# Shaping a minibinder for a MiaE-like hydroxylase

A proline sits in a loop beside a stretch of greasy helical surface, with charged residues around the rim. This is the site on our target, a tRNA-(MS[2]IO[6]A)-hydroxylase (MiaE)-like protein from Actinomycetes, and a 73-residue minibinder lays its first helix across it.

Target: MVTLFPRRKKRPSPTRHRSRRPNPDQVVNRVGLSELTPEFPRFLGQAAYLQLSFFENLSRAVTGAPTTASKEALSKVAAIALARHHALVAELEKLGRDPSEAMEPFVAEIDAFQVRTRGSDWSETLLAYYVESGILDDGFVNIAEGFDREQAERIAELLDDDEPSTLISGQLRAAIGENPRLASRLALYGRRLVGDVLLLARSGLDLPEDTAPDDERLEPVLTELIADHTRRMDDLGLTA

Starting binder: MIKFKSKEAVERMEYAYFAMSKANPEKFKEVGADLSKITKDKEASFEEMVKVYKKFYELIGEPEEFEEFIDYF

Modelled complex:
């Protein structure tokens, strides 16, 4: 009688995002991130202004949406961004901080970022959000692991939700399906964004302004963000 | 003569290169080797740096995008 251990077949699993929950492969990043984590009010000011900027861009995209169903989907994503902005403002208020003052240091940089990365049409506006929120929200959740456990858990609960990206990717896949030539244009536009998005992600870390991307402390952080970004682009059928 | 428009423009290019080289290391292997050489040579000319980054933008299919980072004077 031969031994009949069939090769263990791995069940096909849906591709999961790298979980924002800790796992052994991310231990090094958590240790490094505590040294790179800014003061909590500074973190909140940047995150709050960015979420407000996402709301503004998504609201603009509702106008250009091709159908009422698309308008409804985009309005839901915009509402989530606005709710995230309000939640981050509420955290600032709990600390006795003026939200406008806390956001002010980030206004010039984020506004300039928006000008450089602004999409030329509805489809590019959606891809910009998909790429930017993907990288930057992942970055904020990673940074937040350097705060107190309760603070980190509140930030993760707020930002670690894939419903916005699922709704946006659904809209993008539908648009690409109707116009296959759009895929190559969107892939190109996404590649143009990534440098600017990573530079903004770096600005959320407690590092010198001119830190290079291959810096010993920064490289592991960026590498993880890029890996997750690549998976999100693959989910659209787009080359990152 | 040519120059980069700003320090920020150079930083954006460096981060773009870093992202694309991580996503597809084999495609950008030659550019990476070229950058390593000019980084080690402290007397490497500005023209050598421009040539390497221009090659990068050609590989991603965006040769015209590189022109957005430079000024003529």
């Amino acid at each position: 009688m031969v031994t009949l251990f069939p090769r263990r077949k791995k069940r096909p699993s849906p591709t999961r995002h790298r979980s924002r929950r800790p796992n052994p492969d991310q231990v090094v990043n958590r240790v490094g991130l505590s040294e790179l984590t800014p003061e909590f009010p500074r973190f909140l000011g940047q995150a709050a202004y960015l979420q407000l900027s996402f709301f503004e861009n998504l609201s603009r995209a509702v106008t250009g949406a091709p159908t009422t169903a698309s308008k409804e989907a985009l309005s839901k994503v915009a509402a989530i961004a606005l709710a995230r902005h309000h939640a981050l403002v509420a955290e600032l208020e709990k600390l006795g901080r003026d939200p406008s003052e806390a956001m002010e240091p980030f206004v010039a940089e984020i506004d300039a970022f928006q000008v450089r990365t602004r999409g030329s049409d509805w489809s590019e506006t959606l891809l910009a959000y998909y790429v930017e929120s993907g990288i930057l929200d992942d970055g904020f959740v990673n940074i937040a692991e350097g705060f107190d456990r309760e603070q980190a858990e509140r930030i993760a609960e707020l930002l670690d939700d894939d419903e916005p990206s699922t709704l946006i990717s659904g809209q993008l896949r539908a648009a690409i399906g109707e116009n296959p030539r759009l895929a190559s244009r969107l892939a190109l536009y996404g590649r143009r964004l990534v440098g600017d998005v990573l530079l903004l992600a770096r600005s959320g870390l407690d590092l010198p302004e001119d830190t290079a991307p291959d810096d010993e402390r920064l490289e592991p952080v960026l590498t993880e963000l890029i890996a997750d970004h690549t998976r999100r682009m693959d989910d659209l059928g787009l080359t990152a | 003569m040519i120059k980069f428009k700003s320090k920020e423009a150079v930083e954006r290019m460096e981060y773009a290169y870093f992202a694309m080289s991580k996503a597809n290391p084999e495609k950008f292997k030659e550019v990476g080797a070229d950058l390593s050489k000019i980084t080690k040579d402290k007397e490497a000319s500005f023209e050598e740096m421009v040539k390497v980054y221009k090659k990068f933008y050609e590989l991603i299919g965006e040769p015209e995008e590189f022109e957005e980072f430079i000024d003529y004077f």

Every structure and outcome here is computed, not measured. Each step makes one or more swaps in the current lead, the best design so far.

Step 1. A19R replaces a small binder side chain in helix 1 that rests against the target's V194 and I226. Should it be adopted, the target is predicted to be held far more weakly. No reliable bound arrangement emerges, probably because a long, charged arginine suits this nonpolar spot poorly. The starting design remains the current lead.

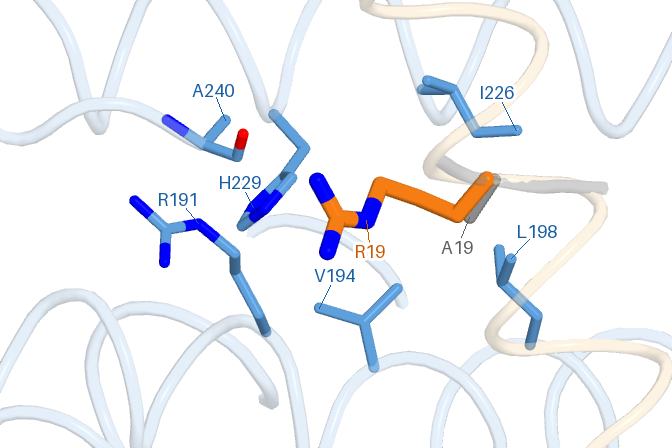
A19R near target V194, L198 and I226, with the old side chain gray, the new one orange and target residues blue. Here and below, any dashes link polar atoms that lie close in one sampled model; the text counts only contacts that most of the models share.

Step 2. Y15R swaps a helix 1 tyrosine that lies against target G195, L198, L199, R202, P213, L218 and L222 and hydrogen bonds to the T211 backbone. My read of the prediction: a large loss in affinity. The binder can no longer be placed with confidence. Arginine presumably cannot stand in for an aromatic ring among leucines, and Y15 stays.

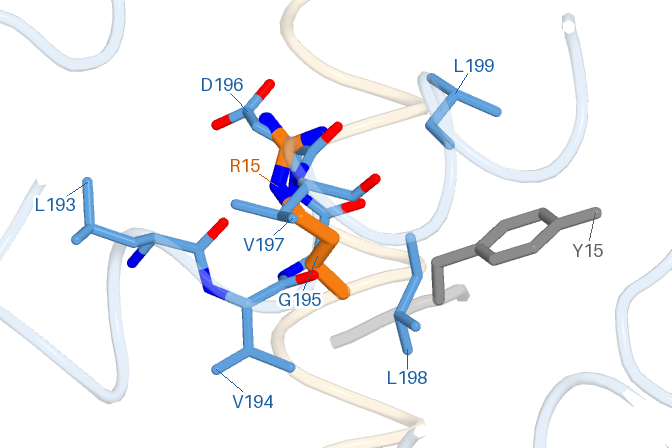
Y15R laid onto the earlier pose, near target G195, L198 and L199.

Step 3. Y15D and F18L change that same tyrosine and its helix neighbor, which touches target P213, E219, L222 and I226. The pair seems to hurt modelled binding badly and is dropped. There is no dependable pose to inspect. Burying an acid and shrinking a hydrophobic side chain could both be costly, but their effects can't be separated here.

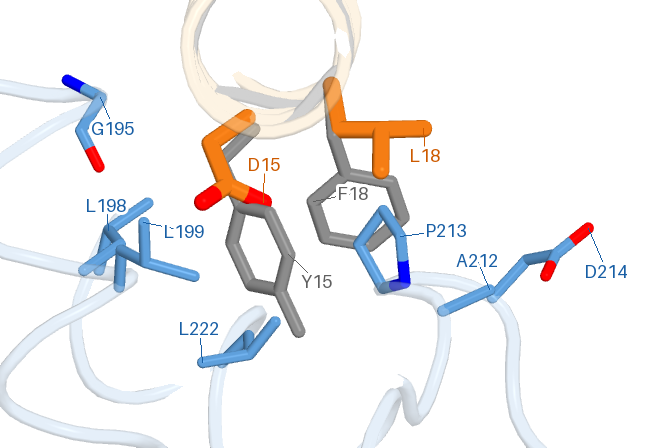
Y15D and F18L laid onto the earlier pose, near target L198, P213 and L222.

Step 4. A19K returns to the binder alanine facing target V194 and I226. Predicted binding strength is far lower than for the current lead, so alanine stays. Again the complex is uncertain. Lysine shares arginine's length and charge, and likely has the same trouble on this greasy surface.

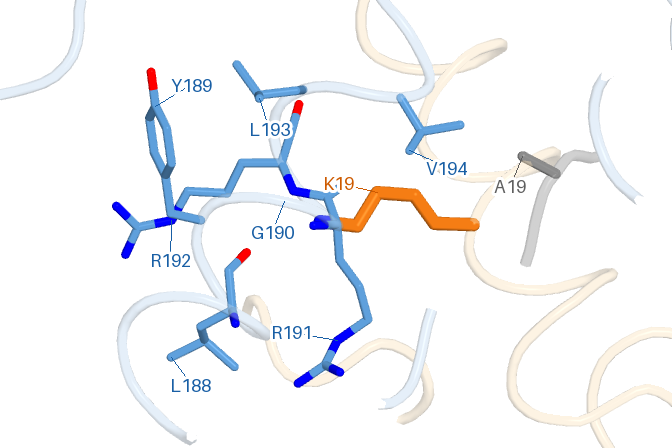
A19K laid onto the earlier pose, near target R191, R192 and V194.

Step 5. Y15E puts glutamate where the binder's ring meets the target's leucines and T211 backbone. The computed verdict: it seems to hurt binding severely. No convincing pose results, and the swap is discarded. Both charge signs have now fared badly here, suggesting that this pocket wants nonpolar bulk.

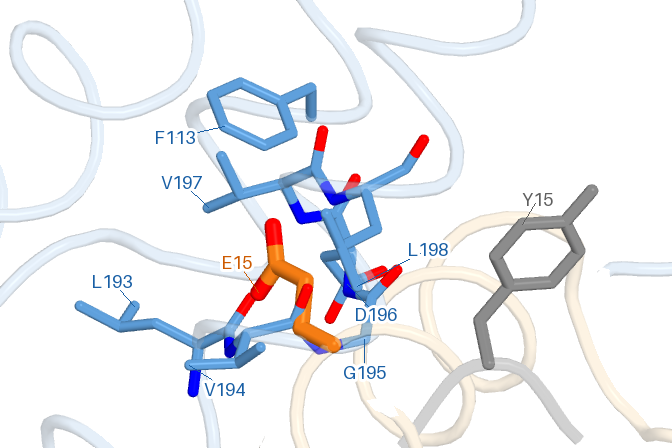
Y15E laid onto the earlier pose, near target G195, D196 and L198.

Step 6. R12E reverses the charge of a helix 1 arginine that forms a salt bridge with target D196 while lying against the similarly charged R116. With this swap, we would expect a weaker hold on the target. E12 still touches D196, now acid against acid. Trading attraction for repulsion probably outweighs any relief near R116, so R12 is kept.

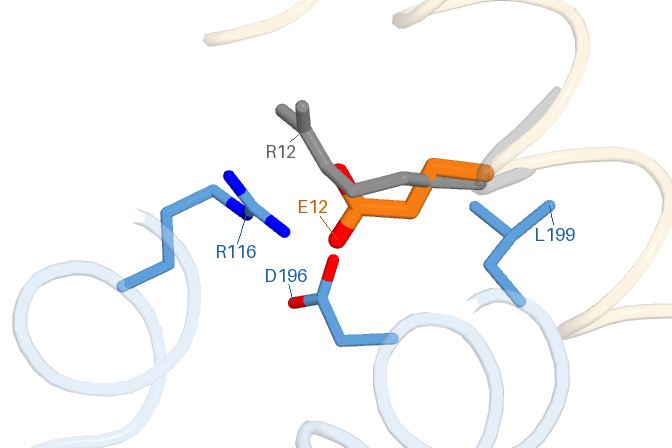
R12E with target R116, D196 and L199.

Step 7. E47K reverses a charge in binder helix 3, at a position with no lasting target contact. I read this prediction as a gain in affinity. K47 makes no lasting contact either, and although the binder shifts on the target, the contacts don't explain the gain. This variant becomes the current lead.

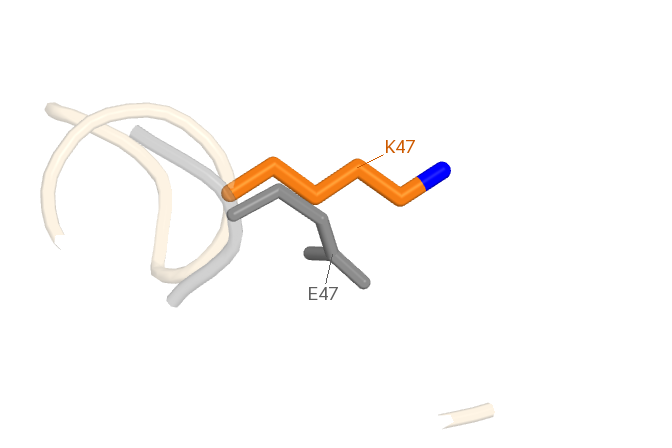
E47K, with no target residue close enough to draw.

Step 8. A19I and K22Q come together in helix 1. In the current lead, A19 touches target V194, while K22 pairs with E219 and leans on I226. The double change seems to do great harm to predicted binding and is set aside. The binder moves, with I19 meeting V194 and I226 and Q22 only grazing E219, T223 and I226. Either the lost salt bridge or the added bulk could be responsible.

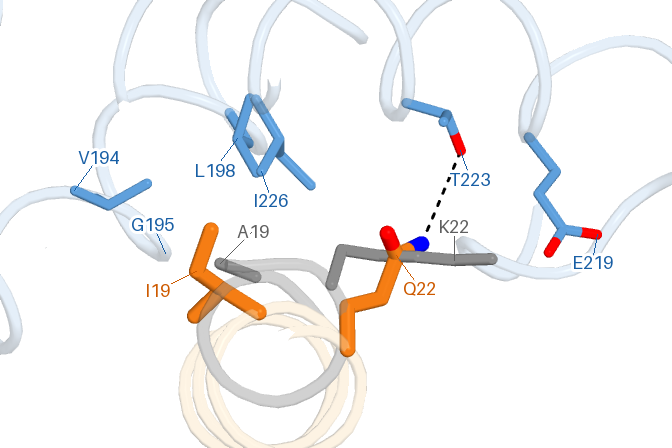
A19I and K22Q with target V194, E219, T223 and I226.

Step 9. F18H alters the binder ring that covers target P213, E219, L222 and I226. Modelled binding falls far below that of the current lead. In a shifted pose, histidine retains only P213 and L222, and a new salt bridge from binder E8 to target R116 doesn't make up the difference. A smaller, more polar ring likely covers this patch less well. F18 stays.

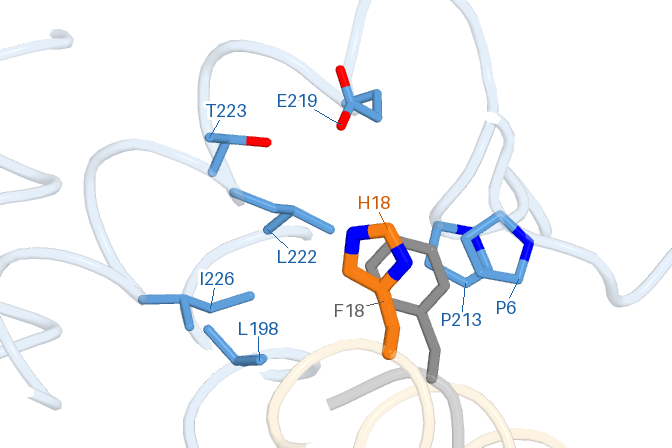
F18H with target P213, E219, L222 and I226.

Step 10. E11V replaces a helix 1 glutamate that touches target L199 and forms a salt bridge with R202. The note on this one: predicted to hurt binding. Valine contacts L199 and D210, and binder A23 picks up target A240, but the salt bridge is gone. Perhaps this short side chain adds too little packing to repay that loss. The swap is not kept.

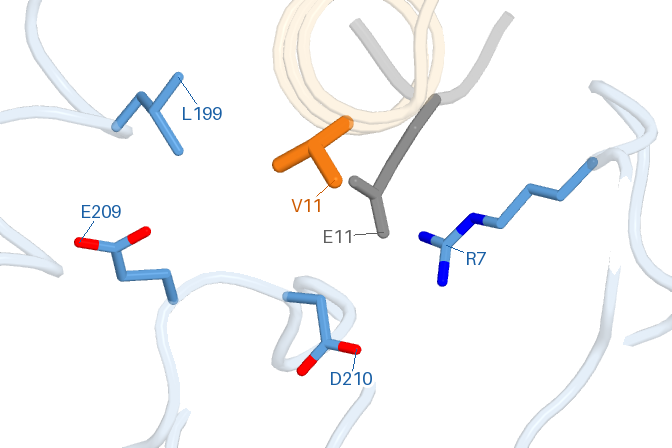
E11V near target L199, E209 and D210, with the old binder laid onto the new pose.

Step 11. E11L and F18R change both the binder glutamate by target L199 and R202 and the ring over P213, E219, L222 and I226. Should both be adopted, the expected grip is far weaker, so neither is retained. The pose shifts and contacts rearrange. L11 touches L199 and P213, while R18 forms a salt bridge with E219 but gives up the ring's packing. Given step 9, I suspect F18R, though it isn't tested alone.

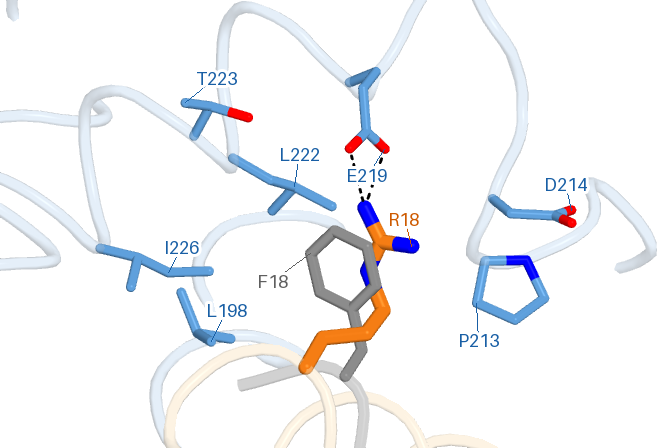
F18R with target P213, E219, L222 and I226.

Step 12. A19I, now by itself, enlarges the binder alanine next to target V194. My read of the model: probably no real difference in affinity, so the current lead stands. I19 reaches V194, L198 and I226. As the pose adjusts, binder Y57 gains target L188 and R191, while binder M20 and E62 lose their packing on R191 and R192 respectively. Nonpolar bulk appears tolerable here, which points to K22Q as the problem in step 8.

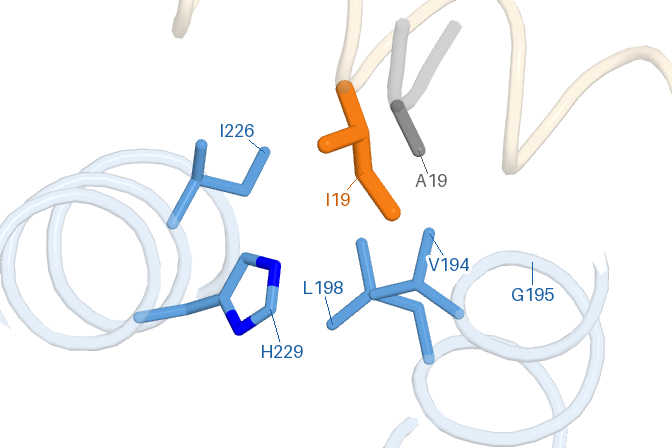
A19I with target V194, L198 and I226.

Step 13. N24H changes a binder loop residue that hydrogen bonds to the backbone of A240, the last residue of the target. The change seems to help predicted binding and joins the current lead. Histidine keeps the hydrogen bond and also rests against A240, so the extra surface contact is a plausible reason.

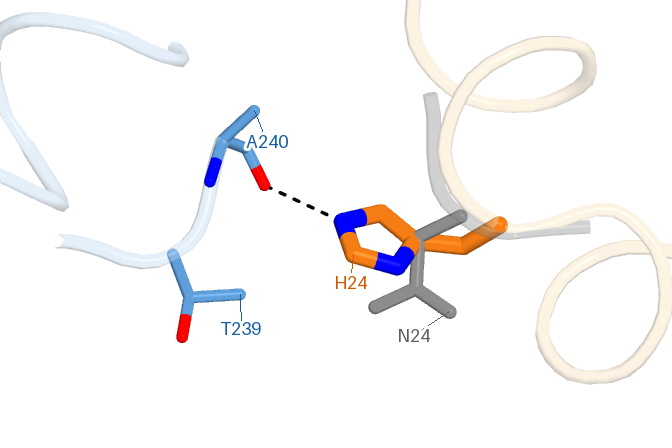
N24H with target T239 and A240.

Step 14. F4P changes a binder loop residue with no persistent target contact, and E11L replaces the glutamate paired with target R202. Computed binding strength is higher than for the current lead, and both are carried forward. P4 has no regular partner, while L11 meets L199 and D210. Binder Y15 adds packing with A212 and L218, though binder K7 loses its salt bridge to D210. Leucine may fit better than valine, being longer and more at home in a helix, but F4P could also account for the gain.

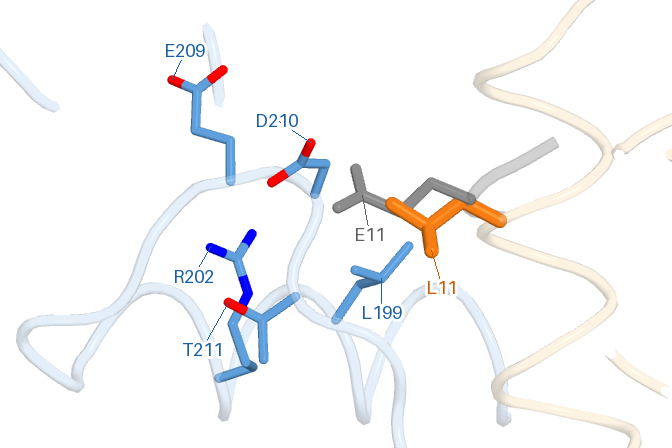
E11L with target L199, R202 and D210.

Step 15. E65Y replaces a glutamate in binder helix 4 that touches target L188. The modelled verdict: it seems not to matter for binding, and E65 stays. Tyrosine hydrogen bonds to target S184 and lies along S184, R185 and L188. Binder E68 gains a salt bridge with R185, while binder Y72 loses L193, so the changes may cancel.

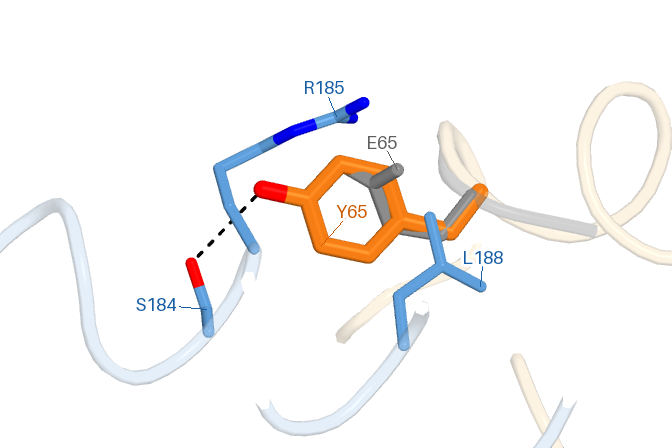
E65Y with target S184, R185 and L188.

Step 16. E26K and F46Y sit in binder helices 2 and 3, neither in sustained contact with the target. With both in place, the target is predicted to be held about equally tightly. The new side chains don't engage it either, which probably explains the result. Neither swap is kept.

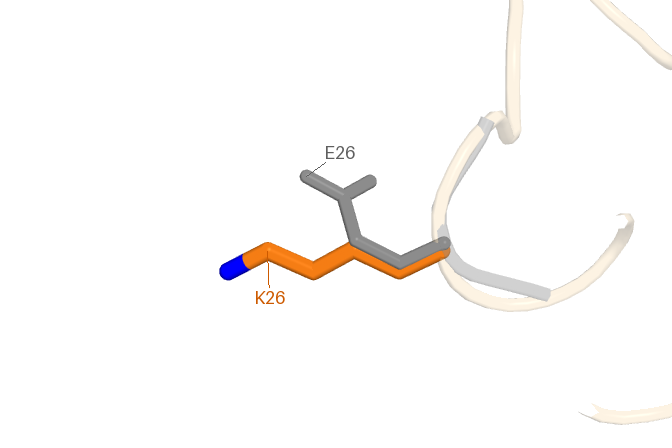
E26K, with no target residue close enough to draw.

The best design overall comes from step 14 and carries F4P, E11L, N24H and E47K. Its interface is confidently modelled, and it is predicted to bind far better than the start.

Final binder: MIKPKSKEAVLRMEYAYFAMSKAHPEKFKEVGADLSKITKDKEASFKEMVKVYKKFYELIGEPEEFEEFIDYF

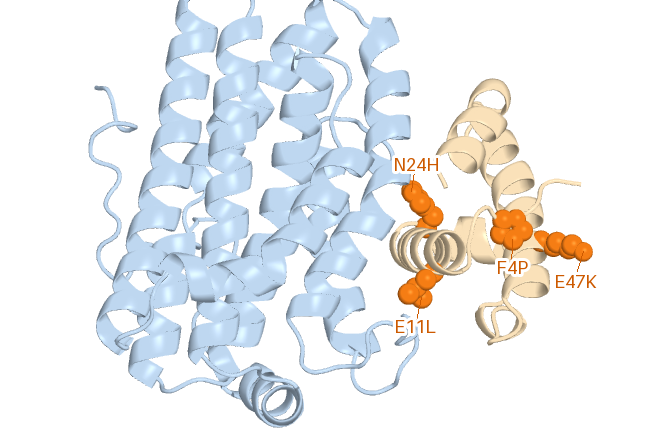
The final complex, with the target pale blue, the binder pale orange and side chains that differ from the start as orange spheres.

So what does this target want? The predictions favor an aromatic core on binder helix 1, with Y15 among the target's leucines and bonded to the T211 backbone, and F18 over P213, L222 and I226. Next door, position 19 accepts alanine or isoleucine. On the flanks, positive side chains at binder 12 and 22 suit target D196 and E219, though the evidence for K22 is indirect.

At the edges, the predictions favor histidine at binder 24 against target A240, and leucine at 11 against L199, at least in the company of P4. They also favor binder K47, for no visible reason. Binder Y57, E62, E65, E68, F69 and Y72 cover the target around L188, R191 and R192, a largely untested patch. The swaps to avoid are charges at binder 15 or 19, polar replacements for F18, an acid at 12 and valine at 11.